Biochemist: The target is the dual specificity phosphatase catalytic domain-containing protein from Adineta, and the binder is a 90-residue minibinder.
Target sequence: MGQGMSEVASGVYVTSALVARQSKVLDEFGITHVISIQAKPINPFAHREYLLIPAKDHVSQDLLQFAGQCNDFIHSARLNQGKVLIHW
Starting binder sequence: MSEERRRRIREAYERARREVGGRRPEEDPGKAKRLFAKVLMGSIREMGIKTREEKLEVLEAIAELFPELARNPAVRFVFSILRELYARED

Predicted complex (target, then binder):
């Protein structure tokens, strides 16, 4: 049931919050770093690195202020042979 | 980008809409996210796209053809991340 994991770039995946909550799915794909785009971020798993982006699904929400931080996070993960999951 | 590729992207979008179902993307924020992911990956897969440069072209074409998806702030944000990833050398 690993559906919904889309490898959009080498070692970088995009998926839904529901799939991202399934630790066994993340383990199966070897996910080491997670960017969580959600309204009330919770740190669900201690053995992975998390970047929490507080977001609402509202058309006026502007998240671009976090883009640089996300790019740095992804770059850091790749330098350490890690894989990044972006969930929304 | 060729007119043929644009046509195939539009077809991938219509398939994605049928799979997701329901209302328009601008009326359901969760739908816009699912549609964006499906049309992007569907287009890449169906057209056999392998290079970062071609993925960038597809990404930009999706924004041009389906601007309503970018009304979702999470879609805009992920779009900006992917644009940077596809533009980078490695």
């Amino acid at each position: 049931m690993g559906q919904g994991m889309s490898e959009v770039a080498s070692g970088v995946y995009v998926t839904s919050a529901l799939v991202a909550r399934q630790s066994k799915v993340l383990d199966e794909f070897g996910i080491t770093h997670v960017i969580s785009i959600q309204a009330k971020p919770i740190n669900p798993f201690a053995h992975r690195e998390y970047l929490l982006i507080p977001a609402k699904d509202h058309v006026s929400q502007d998240l671009l202020q976090f883009a640089g931080q996300c790019n740095d996070f992804i770059h850091s993960a790749r330098l350490n042979q890690g894989k990044v999951l972006i969930h929304w | 980008m060729s007119e043929e590729r644009r046509r195939r992207i539009r077809e991938a979008y219509e398939r994605a809409r049928r799979e997701v179902g329901g209302r328009r993307p601008e009326e359901d924020p969760g739908k816009a996210k699912r549609l964006f992911a499906k049309v992007l990956m569907g287009s890449i897969r169906e057209m056999g796209i392998k290079t970062r440069e071609e993925k960038l072209e597809v990404l930009e074409a999706i924004a041009e053809l389906f601007p309503e998806l970018a009304r979702n702030p999470a879609v805009r944000f992920v779009f900006s991340i992917l644009r940077e990833l596809y533009a980078r050398e490695d």
The structures and binding effects we discuss are all computed predictions; none has been measured. The first trial makes three substitutions in the binder's helix 5: F77Y, I81V and E84D. Would you call the predicted result a stronger or weaker binder?

Structural biologist: Neither; it is predicted to be comparable to the start. Binder Phe77 packs on target Ile37, Leu63, Phe66, Ala67 and Cys70. Tyr77 keeps Ile37, Leu63 and Phe66 but swaps the other two for Ala55 and His58. Val81 gives up Ile86 and picks up Ala67, plus a hydrogen bond from its own backbone to target Asn71. Asp84 is left with only slight contact around Asn71, where Glu84 packed. My inference is that gains and losses roughly cancel. The starting sequence remains the working design.

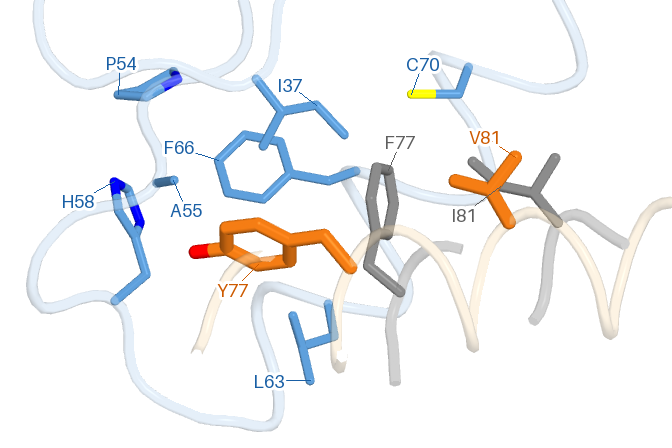
Close-up of F77Y and I81V on the binder, with old side chains gray, new ones orange and target residues including Ile37, His58, Leu63, Phe66 and Cys70 blue. Here and below, any dashes link polar atoms that lie close in one sampled model; the description keeps to bonds found in a majority of the models.

Biochemist: The next trial changes position 77 alone: F77L, aromatic to aliphatic. Does it weaken or strengthen predicted binding to the target?

Structural biologist: It strengthens it, by prediction, and plainly. Leu77 still packs on target Ile37, Leu63, Ala67 and Cys70, losing only Phe66. Nearby, binder Pro73 gains packing on target Leu63. A likely reason is that this greasy patch suits a compact aliphatic side chain better than a flat ring. F77L is carried forward, so the working design now has Leu77.

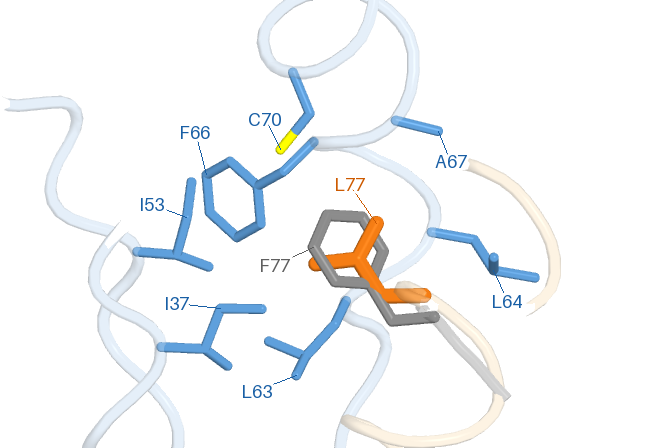
Close-up of F77L on the binder, with target residues including Ile37, Leu63, Phe66, Ala67 and Cys70.

Biochemist: Now a trial with three substitutions: L40N in helix 2, and V78A and R88H in helix 5. Is the set predicted to be harmful or helpful?

Structural biologist: Harmful, apparently, and by a large margin in the predictions. Binder Arg88 had packed on target His75 and hydrogen-bonded to it; His88 keeps no steady contact there. Asn40 loses the slight touch Leu40 had on target Val8. Ala78 still packs on target Trp88, as Val78 did, but the unchanged Phe36 lets go of that tryptophan. Losing the Arg88 contacts may well contribute, though the trial can't separate the three. The working design is unchanged.

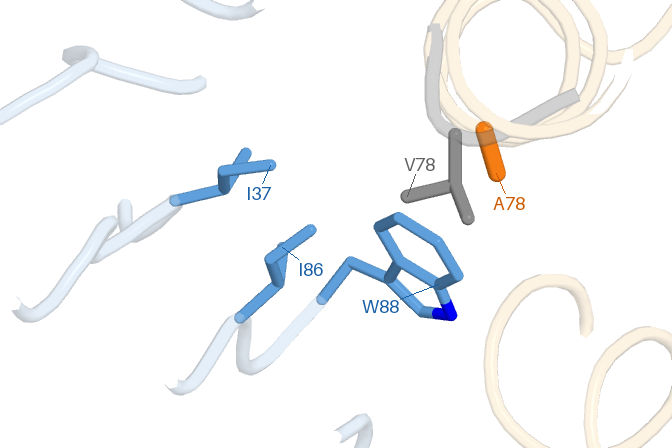
Close-up of V78A on the binder, with target residues Ile37, Ile86 and Trp88.

Biochemist: The following trial has K33Y and K38R in helix 2, with L82I in helix 5. Would you call the predicted result a stronger or weaker binder?

Structural biologist: Stronger, plainly so in the predictions. Lys33 had a salt bridge with target Asp57, a hydrogen bond to the backbone of target Trp88, and packing on that residue's ring. Tyr33 gives up the salt bridge, but packs on target Val14, His87 and Trp88 and hydrogen-bonds to the backbone of Ile86. Arg38 only grazes target Gln3, and Ile82 packs on target Val8 just as Leu82 did. I'd infer that the broad aromatic surface of Tyr33 helps, but the three arrived together, so none has earned the credit yet. All three join the working design.

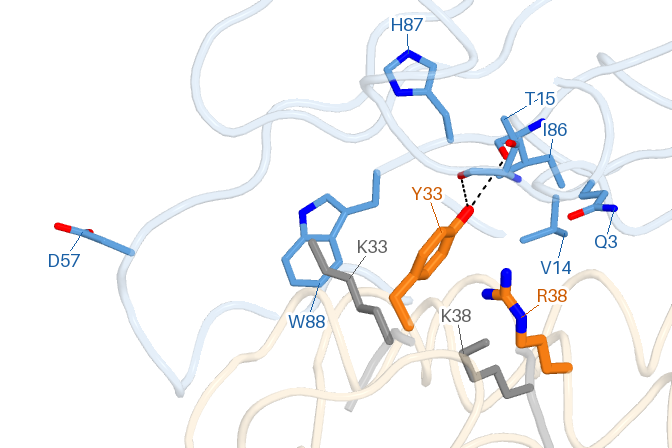
Close-up of K33Y and K38R on the binder, with target residues including Gln3, Val14, Asp57, Ile86, His87 and Trp88.

Biochemist: Next is a single substitution near the end of helix 5, Y86H. Does it weaken or strengthen predicted binding?

Structural biologist: It weakens it, and the predicted drop is large. The side chain of Tyr86 hydrogen-bonds to the backbone of target Val8. His86 makes no steady contact with the target at all. Binder Lys55 does pick up a contact with target Glu7, but Tyr33 loses Val14 and its hydrogen bond to Ile86. The lost Tyr86 hydrogen bond is the likeliest cause I can see. Tyr86 stays.

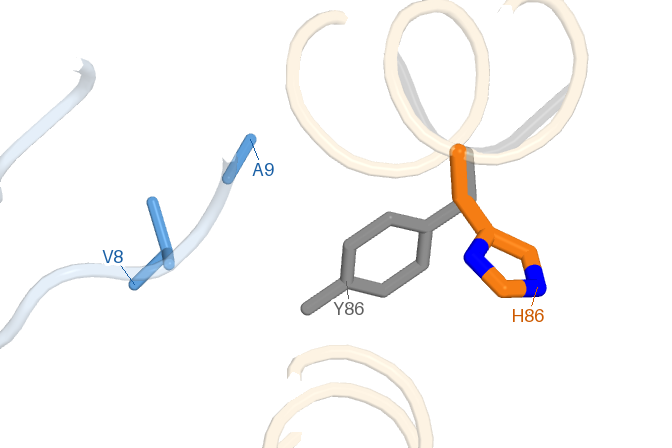
Close-up of Y86H on the binder, with target residues Val8 and Ala9.

Biochemist: This trial takes one of the carried substitutions back: I82L, in helix 5. Is it predicted to be harmful or helpful?

Structural biologist: Harmful, apparently; the prediction is plainly worse. That suggests Ile82 was earning its place in the working design. The contacts don't say why: both side chains pack on target Val8, and with Leu82 the neighbouring Leu85 even gains target Ile74. The two residues differ only in where the chain branches, so a subtle matter of fit is possible, but that is a guess. Ile82 is kept.

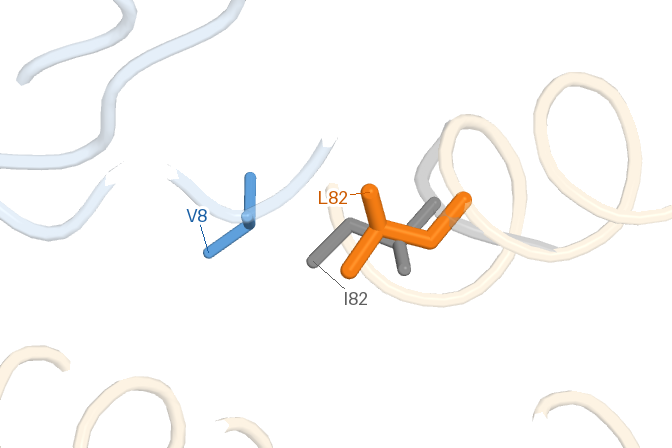
Close-up of I82L on the binder, with target residue Val8.

Biochemist: Then M41F in helix 2, combined with L77M and L85S in helix 5. Would you call the predicted result a stronger or weaker binder?

Structural biologist: Weaker, by a large predicted margin. Before the change, Met41 packs on target Glu7 and Val8, Leu77 on Ile37, Leu63, Ala67 and Cys70, and Leu85 on Ala9 and Val12. Afterwards the model can't place the binder reliably, so there are no new contacts worth reading. Small, polar Ser85 looks ill suited to a greasy site, but that is an inference, and the other two may matter as much. The working design stands.

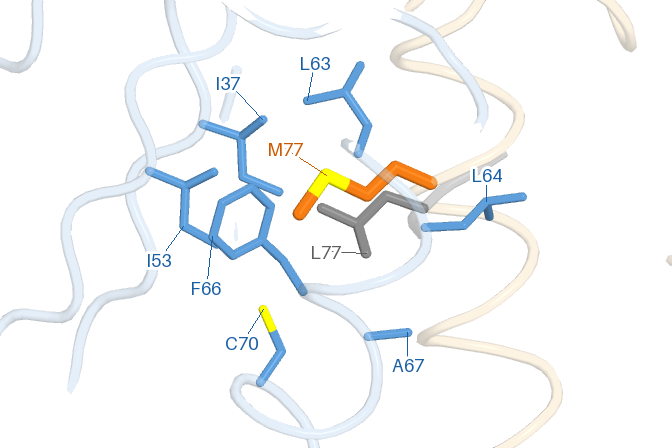
Close-up of L77M on the binder, with target residues including Ile37, Leu63, Phe66, Ala67 and Cys70.

Biochemist: Here is another single reversal, R38K in helix 2. Does it weaken or strengthen predicted binding?

Structural biologist: Neither; the prediction holds steady. Arg38 only grazes target Gln3, and Lys38 has no steady contact. Both carry a positive charge at the edge of the interface, so little seems to hang on the choice. It also suggests that K38R contributed little when it came in with K33Y and L82I. The working design keeps Arg38.

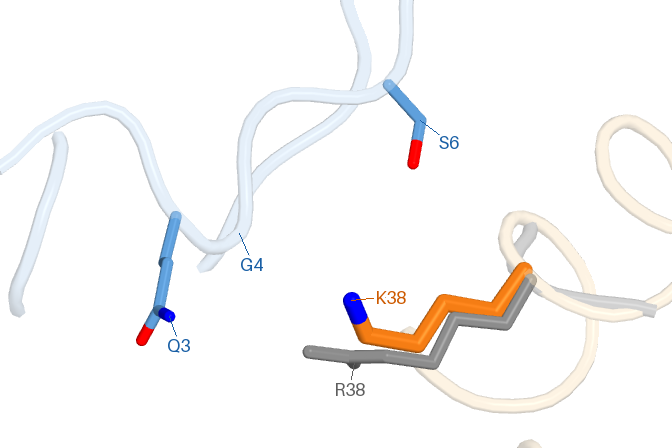
Close-up of R38K on the binder, with target residues Gln3, Gly4 and Ser6.

Biochemist: The next trial trims three side chains: A37G in helix 2, with P73A and E84D in helix 5. Is that predicted to be harmful or helpful?

Structural biologist: Harmful, apparently, with a plain predicted loss. Ala37 packs on target Val14, whereas Gly37, lacking a side chain, merely grazes Ser6. Ala73 still packs on target Leu63, as Pro73 did. Asp84 keeps Glu84's packing on target Asn71 and adds a hydrogen bond to it. On contacts alone, Gly37 is the likeliest culprit, but the trial doesn't isolate it. Nothing is carried forward.

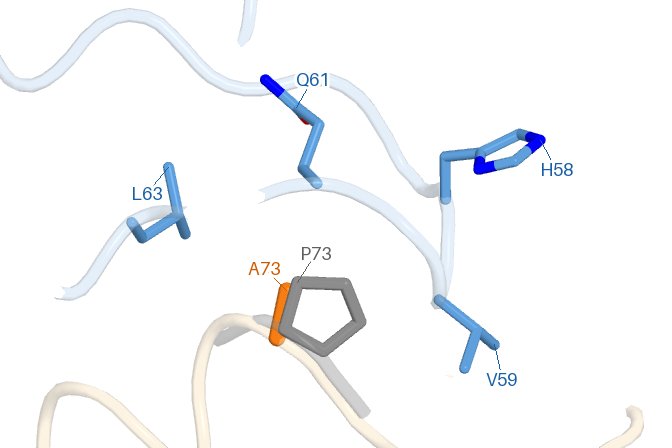
Close-up of P73A on the binder, with target residues His58, Val59, Gln61 and Leu63.

Biochemist: Now V78L alone, in helix 5. Would you call the predicted result a stronger or weaker binder?

Structural biologist: Neither; it is predicted to be comparable to the working design. Val78 lightly touches target Val14, Ile37 and Ile86, while the larger Leu78 packs properly on Val14. Binder Arg34 also gains target Ser16, but Tyr33 loses its hydrogen bond to the backbone of Ile86. That loss may offset the extra packing. Val78 remains.

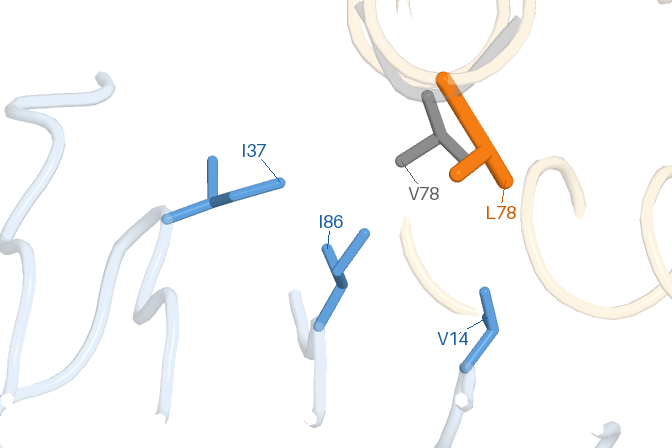
Close-up of V78L on the binder, with target residues Val14, Ile37 and Ile86.

Biochemist: And G30K, a single substitution in helix 2? Does it weaken or strengthen predicted binding?

Structural biologist: Neither; it's steady in the predictions. Gly30 just brushes target Trp88, and Lys30 packs on it. Perhaps a long, flexible side chain at this spot gains too little to register. The working design keeps Gly30.

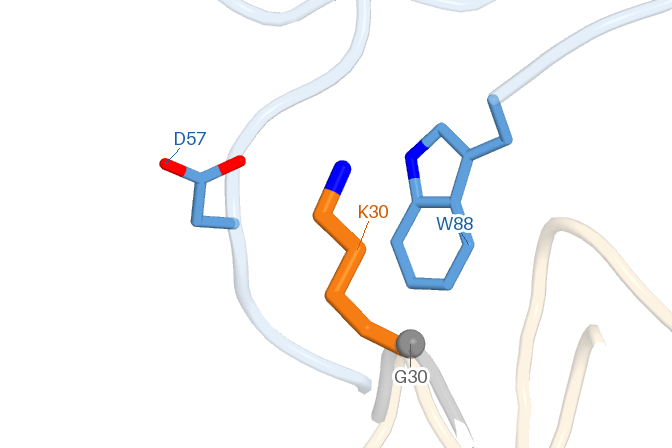
Close-up of G30K on the binder, with target residues Asp57 and Trp88.

Biochemist: The next trial joins A37N in helix 2, N72G in the loop before helix 5, and P73K in helix 5. Is it predicted to be harmful or helpful?

Structural biologist: Harmful, apparently, and the predicted loss is large. Asn37 gives up Ala37's packing on target Val14 and only skims Ser6. Gly72 loses a faint touch on Trp88. Lys73 still packs on target Leu63 and even gains a hydrogen bond to the backbone of Gln61. Meanwhile Tyr33 loses His87 and its hydrogen bond to Ile86. Polar Asn37 facing a greasy valine may be part of the problem, though the three can't be separated. The working design is unchanged.

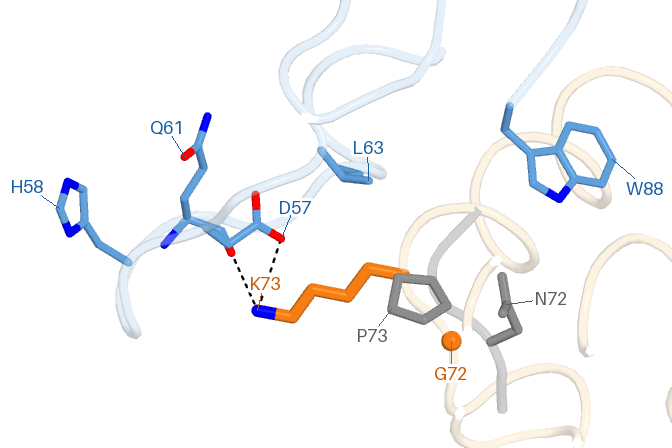
Close-up of N72G and P73K on the binder, with target residues including His58, Gln61, Leu63 and Trp88.

Biochemist: Then R38H and M41N in helix 2, with R76L in helix 5. Would you call the predicted result a stronger or weaker binder?

Structural biologist: Weaker, plainly so by prediction. Met41 packs on target Glu7 and Val8; Asn41 only skirts Ser6 and Glu7. His38 grazes Ser6 where Arg38 grazed Gln3, and Leu76 packs on target Leu64, which Arg76 scarcely reached. The likeliest cost is swapping greasy Met41 for a shorter polar side chain, but that is inferred from a group. Met41 stays, along with Arg38 and Arg76.

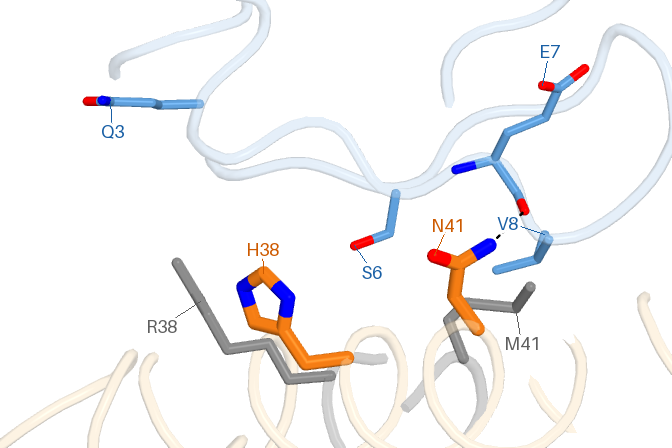
Close-up of R38H and M41N on the binder, with target residues Gln3, Ser6, Glu7 and Val8.

Biochemist: This trial brings in bulk: M41W in helix 2, with L77Y and E84L in helix 5. Does it weaken or strengthen predicted binding?

Structural biologist: It weakens it, by a large predicted margin, even though some local contacts improve. Trp41 packs on target Glu7, Val8 and Ala9 and hydrogen-bonds to Glu7. Leu84 keeps Asn71 and adds Ala67. Tyr77, however, loses Ala67 and Cys70, and the whole binder shifts on the target. The added bulk may be forcing that shift, though which substitution is responsible can't be told. None is kept.

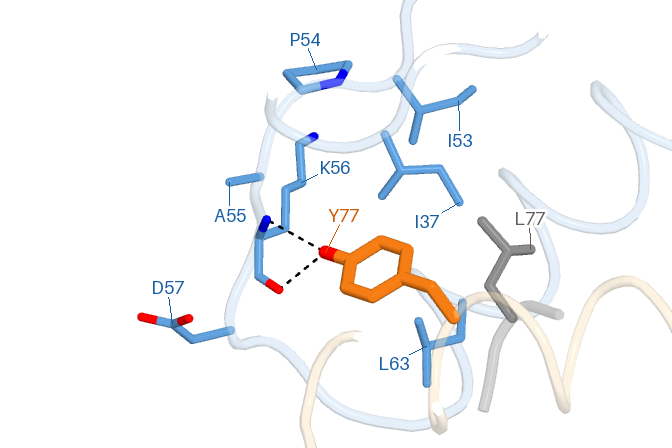
Close-up of L77Y on the binder, with target residues including Ile37, Ala55, Asp57 and Leu63.

Biochemist: Next, L85K by itself in helix 5. Is it predicted to be harmful or helpful?

Structural biologist: Harmful, apparently; the predicted loss is plain. Leu85 packs on target Ala9 and Val12. Lys85 keeps Ala9 and trades Val12 for Ile74, so the number of neighbours hardly changes. Their character does matter, I'd infer: a charged side chain is poorly matched to such nonpolar surroundings. Leu85 stays.

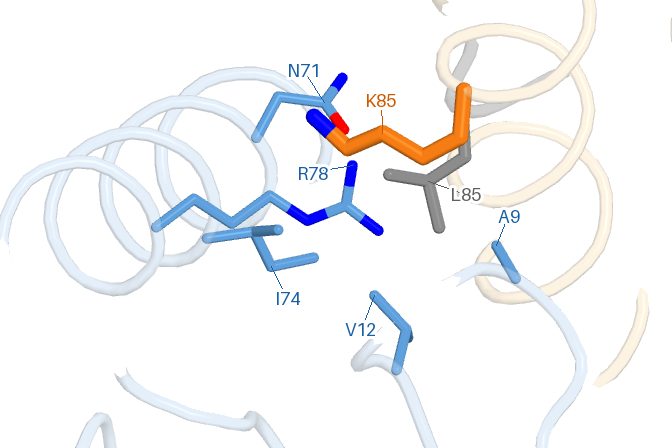
Close-up of L85K on the binder, with target residues Ala9, Val12, Asn71, Ile74 and Arg78.

Biochemist: Back to position 86 with Y86F, which removes just the hydroxyl. Would you call the predicted result a stronger or weaker binder?

Structural biologist: Weaker, plainly, in the predictions. Phe86 keeps the ring but can't make Tyr86's hydrogen bond to the backbone of target Val8, and is left only skimming that residue. Since the hydroxyl is all that changed, it is probably what matters here. Tyr86 remains in the working design.

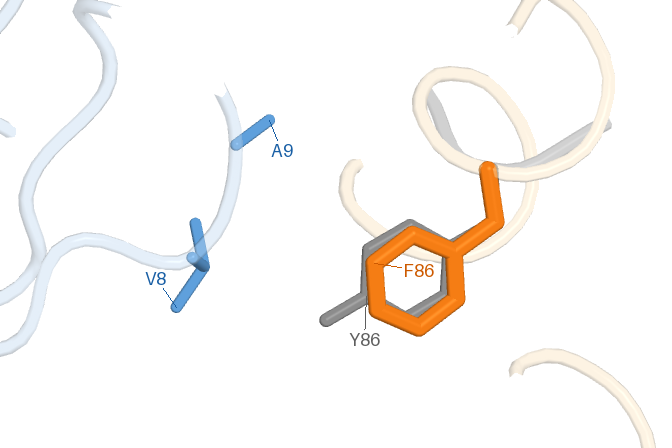
Close-up of Y86F on the binder, with target residues Val8 and Ala9.

Biochemist: Now three in helix 5 together: R76E, I81Y and I82A. Does the set weaken or strengthen predicted binding?

Structural biologist: It weakens it, with a large predicted loss. In the working design Ile81 packs on target Cys70 and Ile86, Ile82 packs on Val8, and Arg76 only brushes Leu64. With the substitutions, the modelled position of the binder is too uncertain to interpret. Shrinking Ile82 and enlarging Ile81 could both spoil the packing, but that is conjecture. All three originals stay.

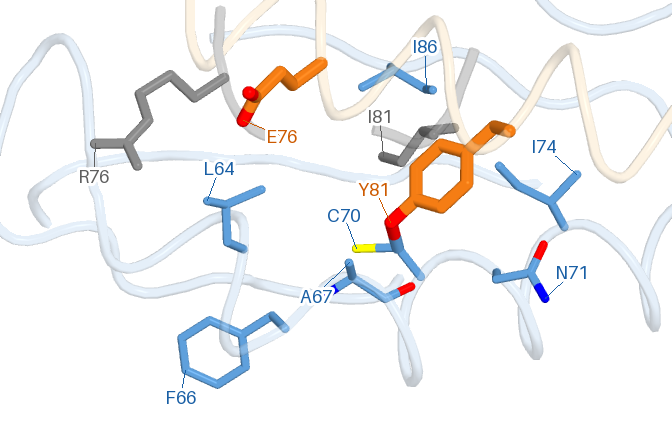
Close-up of R76E and I81Y on the binder, with target residues including Leu64, Cys70, Asn71 and Ile86.

Biochemist: The next one restores the starting residue at 77: L77F. Is it predicted to be harmful or helpful?

Structural biologist: Harmful, apparently, and plainly so by prediction. Phe77 holds every target contact of Leu77 and regains Phe66. In exchange, Pro73 loses target Leu63 and Ile81 loses Ile86. The larger ring probably crowds its neighbours' packing. This agrees with the earlier gain from F77L, and Leu77 is kept.

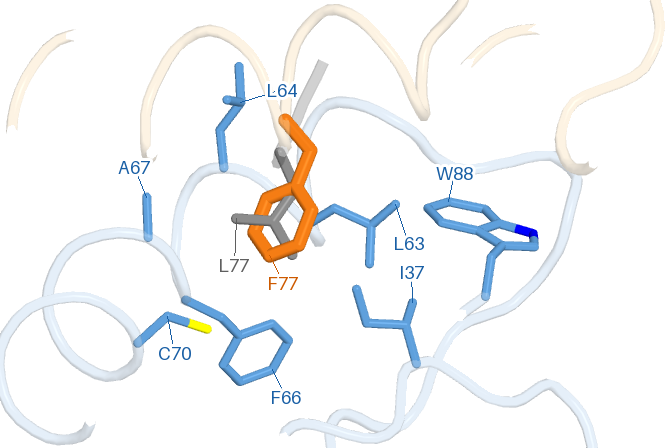
Close-up of L77F on the binder, with target residues including Ile37, Leu63, Phe66, Ala67 and Cys70.

Biochemist: And I82V, L85F and Y86K, all in helix 5? Would you call the predicted result a stronger or weaker binder?

Structural biologist: Weaker, by a large predicted margin. Val82 still packs on target Val8. Phe85 leaves Ala9 and Val12 for Asn71, Ile74, His75 and Arg78. Lys86 loses the hydrogen bond to Val8, the binder shifts, and Tyr33 loses Val14 and its hydrogen bond to Ile86. The missing Tyr86 hydroxyl fits the pattern at that position, but the trial doesn't apportion the damage. The working design stays as it is.

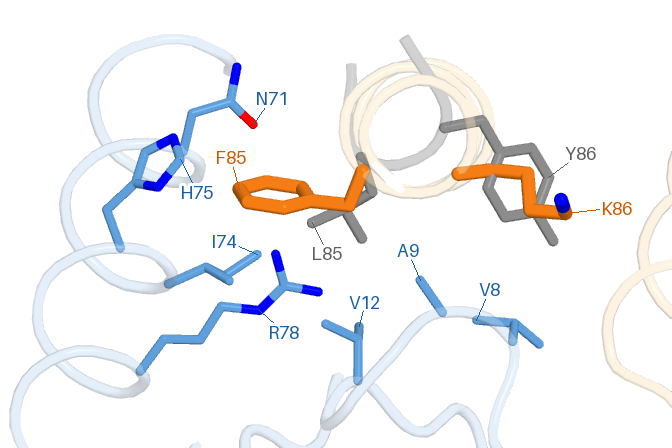
Close-up of L85F and Y86K on the binder, with target residues including Val8, Val12, Ile74, His75 and Arg78.

Biochemist: So which design is the overall best?

Structural biologist: The working design as it now stands: the starting sequence plus F77L, K33Y, K38R and L82I. It is predicted to bind far more strongly than the start.
Final binder sequence: MSEERRRRIREAYERARREVGGRRPEEDPGKAYRLFARVLMGSIREMGIKTREEKLEVLEAIAELFPELARNPAVRLVFSIIRELYARED

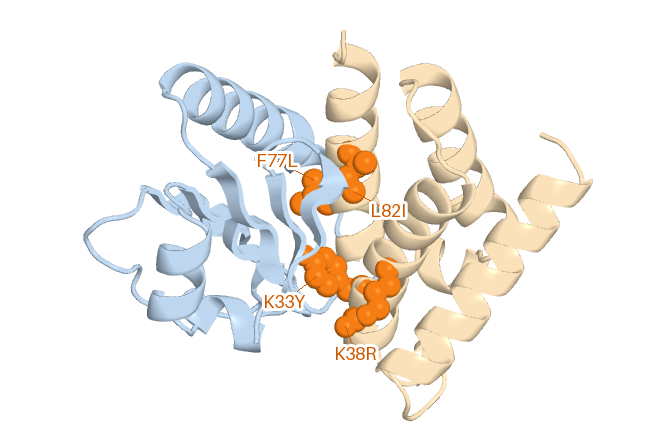
The whole final complex, with the target pale blue, the binder pale orange and the side chains that differ from the start shown as orange spheres.

Biochemist: What, then, does this target want from a binder?

Structural biologist: The predictions favor two helices presenting mostly greasy side chains, with a few well-placed polar groups. At position 77, choose leucine for the patch around target Ile37, Leu63, Ala67 and Cys70; phenylalanine is predicted to be worse. At 82, isoleucine beats leucine against Val8, for reasons the contacts don't show. At 85, keep leucine near Ala9 and Val12 and avoid lysine. At 86, keep tyrosine for its hydroxyl, since both phenylalanine and histidine lose the hydrogen bond to Val8.

Other advice is less certain, because the evidence comes from grouped substitutions. Tyrosine at 33 looks favorable across Val14, His87 and Trp88, but was never tested alone. Small, nonpolar alanine at 37 and methionine at 41 look worth keeping, as every group that replaced either one fared worse. Isoleucine at 81 also seems sound: valine appeared in a neutral group, tyrosine in a badly losing one.

Positions 30, 38 and 78 look forgiving, at least toward lysine, lysine and leucine respectively. Above all, avoid putting charge into the greasy contacts or giving up the Tyr86 hydrogen bond, and don't assume that more contacts mean stronger predicted binding: Phe77 touches more of the target than Leu77, and still fares worse.